A phenylalanine on a helix, flanked by methionine, isoleucine and several acidic side chains, marks this site on a glycoprotease from Verrucomicrobiota. The structures and binding outcomes that follow are all computed, and none is measured.

Target: MNSNAIGALFDWDGVIIDSHNQHEESWSKLANEENKKLPDDFFKLTFGMRNENIIPKFFSNWIDVTNEREIARLADRKEEIYREIIISEGIEPLPGVRDLLQSLKSERIACSIASSTPFANIEAVMNIIELSDYFEAITAAEDVRNGKPSPEVFLKAAEKIALDPKHCVVFEDAHVGIEAGLAANMHVIAVANTHPIESLGKAHTVLENLKDIDAKKIKMLLS

Starting minibinder: DEGWRERVEEAHERAKREVEGIEDDAEIQRRYDAVKAEFAGHRPALLYLKKRLRDLLVEIRRRRQ

The binder meets the site mainly through its third helix. Every substitution is in the binder, and each variant is compared with the template, the best design so far.

How does Pro44→Gln look for binding? Very poor: predicted binding deteriorates sharply. Pro44 rests against the target's Glu123 and Asn127, whereas the variant cannot be placed reliably. The compact, rigid ring may suit this spot better than a flexible amide.

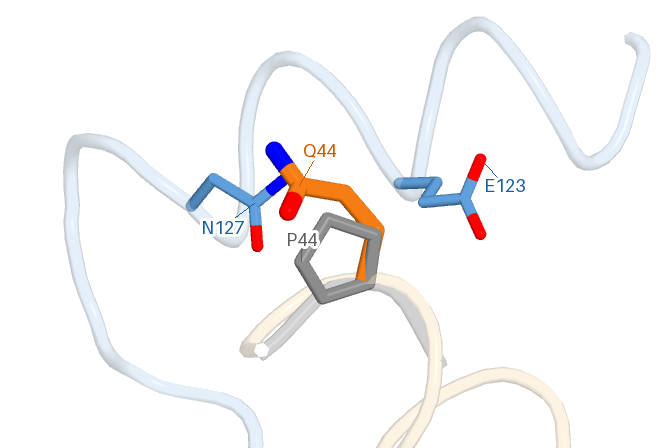
Pro44→Gln laid onto the template's pose near Glu123 and Asn127, with the old side chain gray, the new orange and target residues blue. These views use one predicted model apiece and draw its polar contacts as dashes; some don't hold up in repeat predictions, and the text doesn't count them.

Can Arg62→Asn be regarded as beneficial for engaging the target? Yes, the prediction improves. A salt bridge to the target's Glu159 becomes a hydrogen bond, perhaps made with less loss of side-chain freedom. Asn62 joins the template.

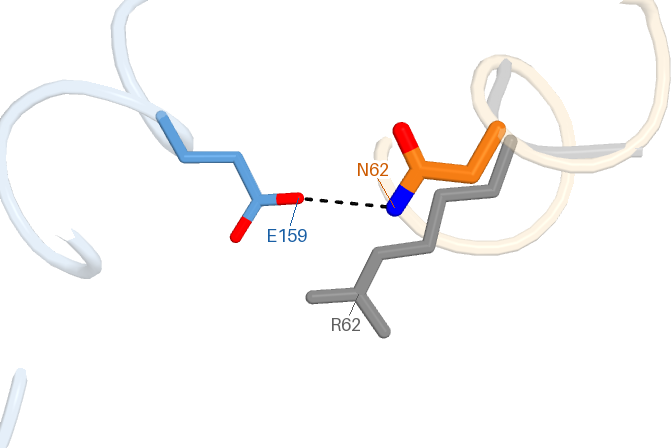
Arg62→Asn beside the target's Glu159.

Is binding enhanced by Lys51→Tyr? Yes, in the model it is. The lysine touches the target's Phe119 and pairs with Asp143, but lies near the like-charged Lys160. Tyrosine lies against Phe119, Glu136, Ala137 and Ile138 and hydrogen-bonds to the backbone of Ser132 and Phe135. Broader packing and relief of repulsion probably outweigh the lost salt bridge. Other contacts shift too, with the binder's Arg61 gaining a hydrogen bond to the Glu159 backbone. Tyr51 is carried forward.

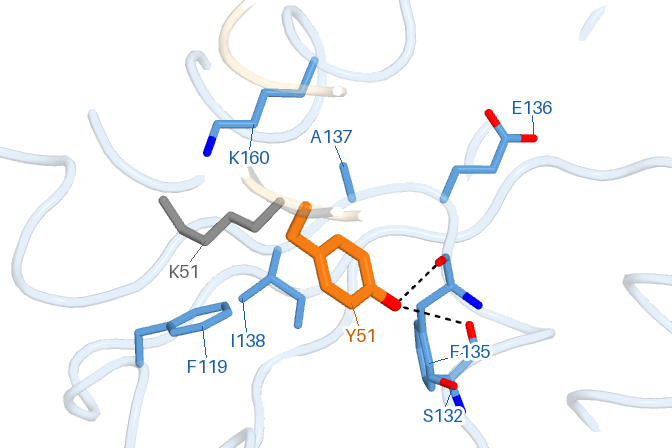
Lys51→Tyr among the target's Phe119, Ser132, Phe135, Glu136, Ala137, Ile138 and Lys160.

What does Lys50→Ser do for binding? It is predicted to weaken greatly. Lys50 hydrogen-bonds to the backbone of the target's Ser132 and Phe135. Serine is presumably too short to reach, and no dependable arrangement emerges.

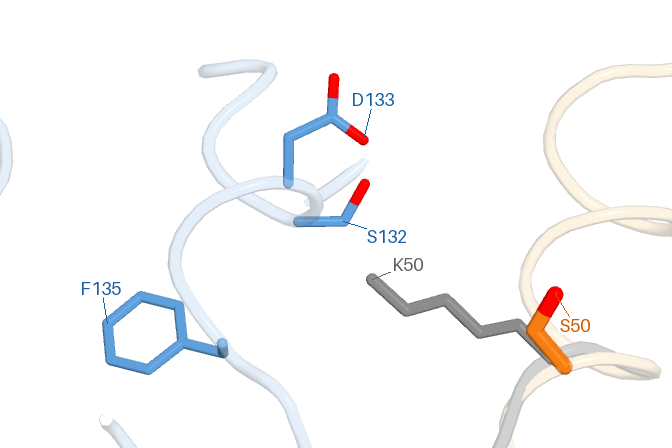
Lys50→Ser laid onto the template's pose near Ser132, Asp133 and Phe135.

Would Arg43→Lys be beneficial? No, it is computed to be detrimental. Both residues form a salt bridge with the target's Glu130, but only arginine also packs against it, and the binder's Val58 loses touch with Glu159. Charge alone seems insufficient here.

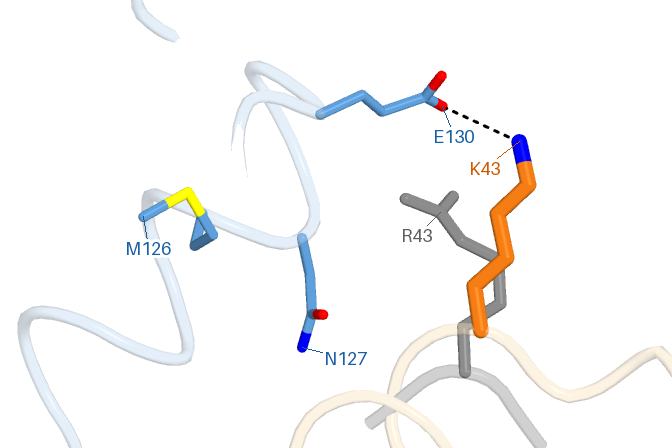
Arg43→Lys near the target's Met126, Asn127 and Glu130.

Does Tyr51→Gln enhance binding? No, expected binding is greatly diminished. Tyrosine spreads across the target's Phe119 and the stretch from Glu136 to Ile138, while the glutamine variant has no trustworthy placement. An amide offers hydrogen bonds but probably too little nonpolar surface.

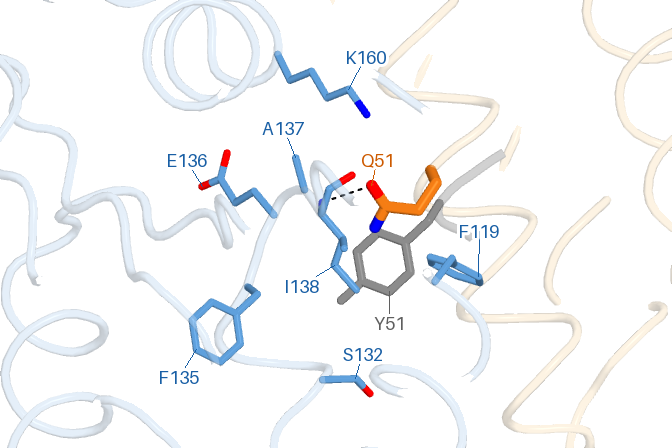
Tyr51→Gln among the target's Phe119, Ser132, Phe135, Glu136, Ala137, Ile138 and Lys160.

How does Tyr51→Trp look? Very poor, with a steep fall in predicted binding. Tyrosine's well-defined seat gives way to an uncertain complex. Tryptophan is aromatic too, but its fused rings may be too wide for the space.

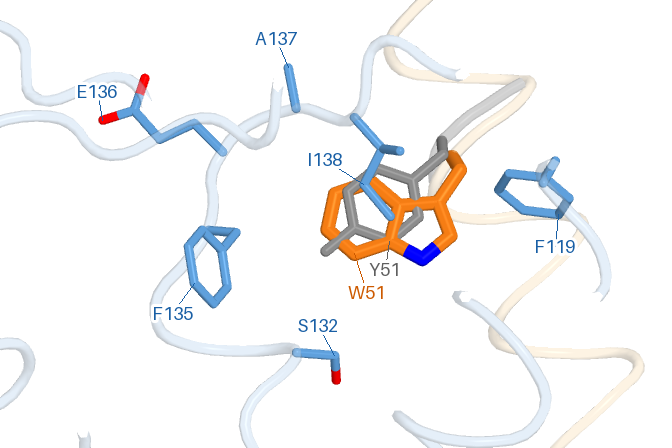
Tyr51→Trp among the target's Phe119, Ser132, Phe135, Glu136, Ala137 and Ile138.

Can Asn62→Gln be counted as beneficial? No, the model finds it detrimental. The longer amide keeps the hydrogen bond to the target's Glu159 and adds packing, but the binder's Lys50 loses its bond to Phe135, and Arg43 and Val58 lose packing. Binder Glu2 and Arg5 also approach like charges, the target's Glu80 and Arg83. The extra length may shift the whole binder.

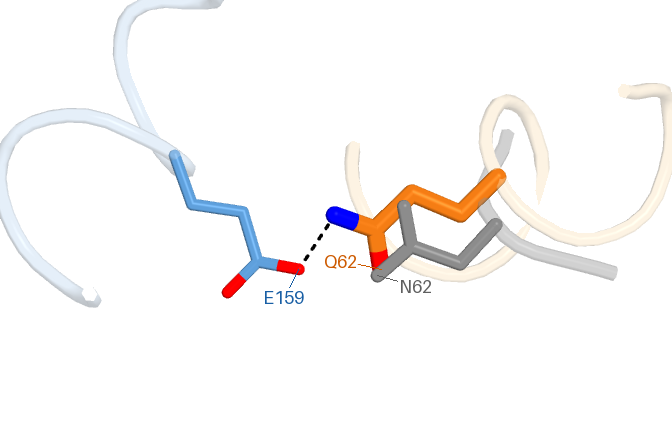
Asn62→Gln beside the target's Glu159.

Is binding enhanced by Asp55→Glu? No, it is much diminished in the prediction. Asp55 forms a salt bridge with the target's Lys160 while lying close to Asp143; with glutamate, the docking becomes unreliable. A longer acid may upset that balance of attraction and repulsion.

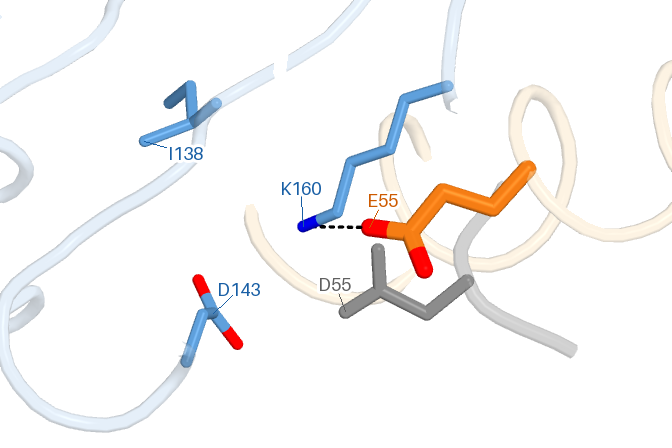
Asp55→Glu near the target's Ile138, Asp143 and Lys160.

How does Tyr48→Ile look for binding? Promising: modelled binding improves. Tyrosine only grazes the target's Phe119 and Glu123, whereas isoleucine settles against Glu123, although the binder's Arg52 loses contact with Phe119. A compact, branched side chain apparently fits this target helix better. Ile48 enters the template.

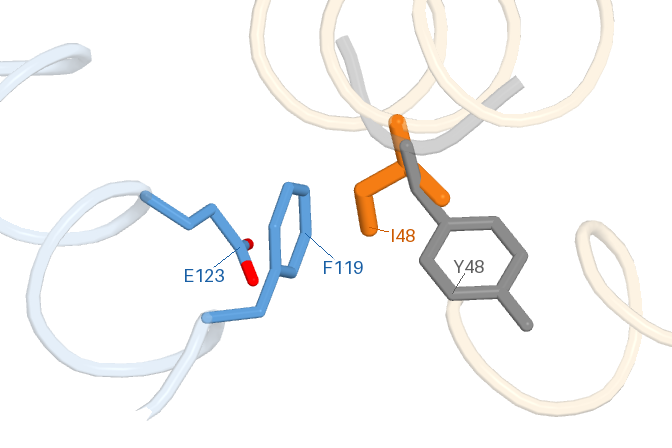
Tyr48→Ile near the target's Phe119 and Glu123.

Is Leu47→Asn beneficial? No, it is predicted to be severely detrimental. Leucine nestles against the target's Met126 and Ser132, and with asparagine the binder finds no convincing position. A polar amide is probably a poor partner for methionine.

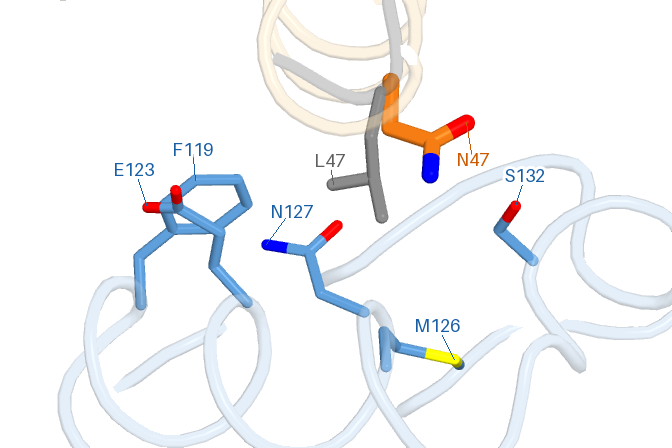
Leu47→Asn laid onto the template's pose near Phe119, Glu123, Met126, Asn127 and Ser132.

Does Tyr51→Trp enhance binding now that Ile48 is present? No, computed binding again drops sharply. Tyrosine's packing here extends to the target's Ser132, while tryptophan still leaves the placement in doubt, consistent with a limit on ring size.

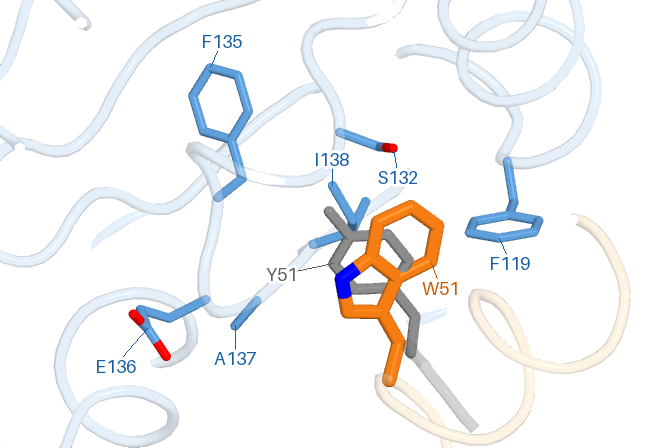
Tyr51→Trp in the Ile48 template, among Phe119, Ser132, Phe135, Glu136, Ala137 and Ile138.

What is the outlook for Arg54→Trp? Very poor: expected binding deteriorates greatly. Arginine engages the target's Glu136 through both a salt bridge and a backbone hydrogen bond, and touches Ala137. Tryptophan is uncharged and bulkier, which may be why the complex becomes ill-defined.

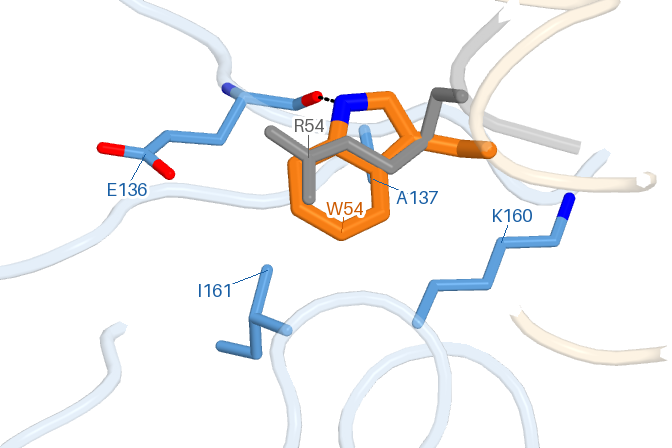
Arg54→Trp near the target's Glu136, Ala137, Lys160 and Ile161.

Can Lys50→His be regarded as beneficial? No, the predicted harm is large. The hydrogen bonds to the target's Ser132 and Phe135 backbone vanish, and histidine makes no lasting contact. Neighbouring binder residues Leu47 and Phe-like aromatic Tyr51 each lose some packing, and Arg54 shifts. Like serine, histidine seems to lack lysine's reach and charged tip.

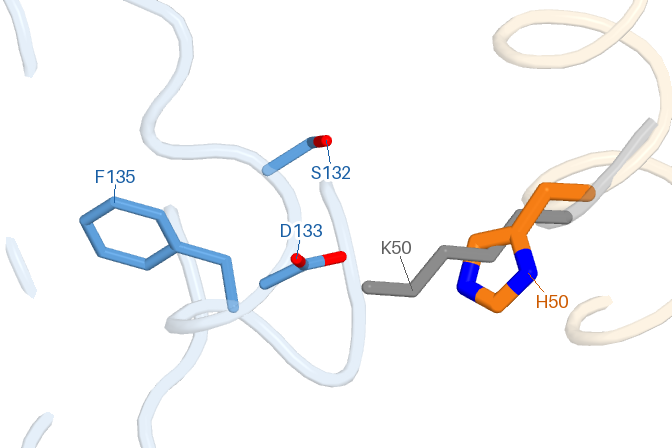
Lys50→His near the target's Ser132, Asp133 and Phe135.

Is binding enhanced by Leu47→Glu? No, modelled binding is greatly diminished. Leucine's fit against the target's Met126 and Ser132 gives way to an unresolved placement. As with asparagine, lost hydrophobic contact is the likely cause, perhaps compounded by the target's nearby Glu123.

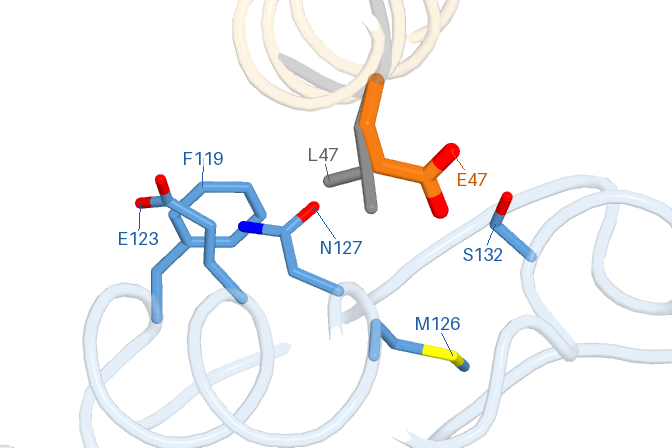
Leu47→Glu laid onto the template's pose near Phe119, Glu123, Met126, Asn127 and Ser132.

How does Tyr51→Phe look for binding? Promising: the prediction improves. Removing the hydroxyl ends the backbone hydrogen bonds, and the Phe119 contact goes too, yet the ring lies against the target's Ser132, Phe135, Glu136, Ala137 and Ile138. This suggests that the ring's fit matters more than those bonds. Phe51 is kept.

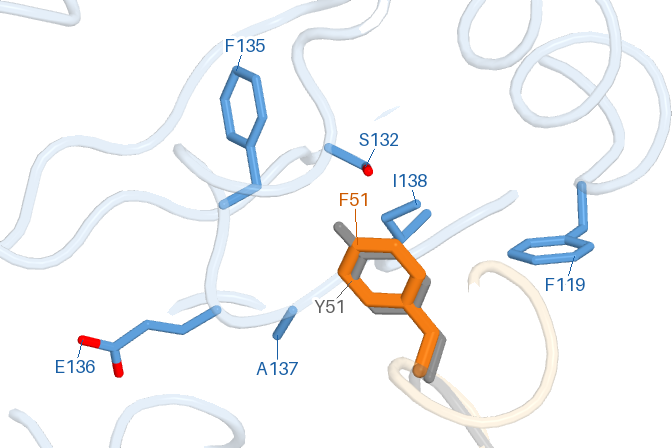
Tyr51→Phe among the target's Phe119, Ser132, Phe135, Glu136, Ala137 and Ile138.

Would Asn62→Ile be beneficial? No, it is computed to be detrimental. Isoleucine touches the target's Glu159 but cannot hydrogen-bond through its side chain, and the binder's Val58 loses its own contact with that glutamate. A short polar residue seems the better partner.

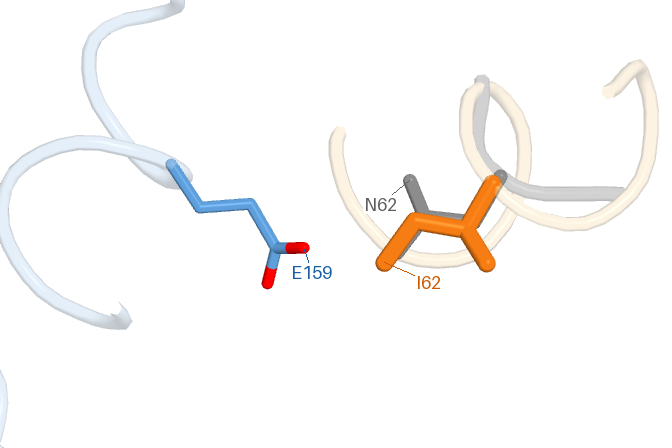
Asn62→Ile beside the target's Glu159.

The best design overall carries Tyr48→Ile + Lys51→Phe + Arg62→Asn. It is predicted to bind far better than the start, with a confidently modelled interface.

Final design: DEGWRERVEEAHERAKREVEGIEDDAEIQRRYDAVKAEFAGHRPALLILKFRLRDLLVEIRNRRQ

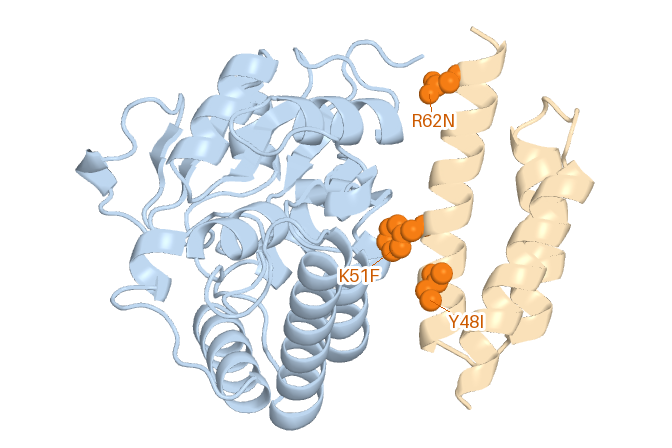
The final complex, with the target pale blue, the binder pale orange and side chains that differ from the start as orange spheres.

What, then, does this target want? The predictions favor a snug nonpolar centre on the binder's third helix: Leu47 against the target's Met126, Ile48 against Glu123, and a single aromatic ring at 51, preferably phenylalanine, along Phe135 to Ile138. Compact Pro44 suits the spot beside Asn127.

Around that centre they favor polar side chains of the right length: Lys50 for the backbone of Ser132 and Phe135, Arg43 for Glu130, Arg54 for Glu136, Asp55 for Lys160, and Asn62 for Glu159. They argue against polar residues at 47, glutamine at 44 or 51, tryptophan at 51 or 54, and shorter residues at 50. Even conservative exchanges, such as lysine at 43, glutamate at 55 or glutamine at 62, are expected to cost binding.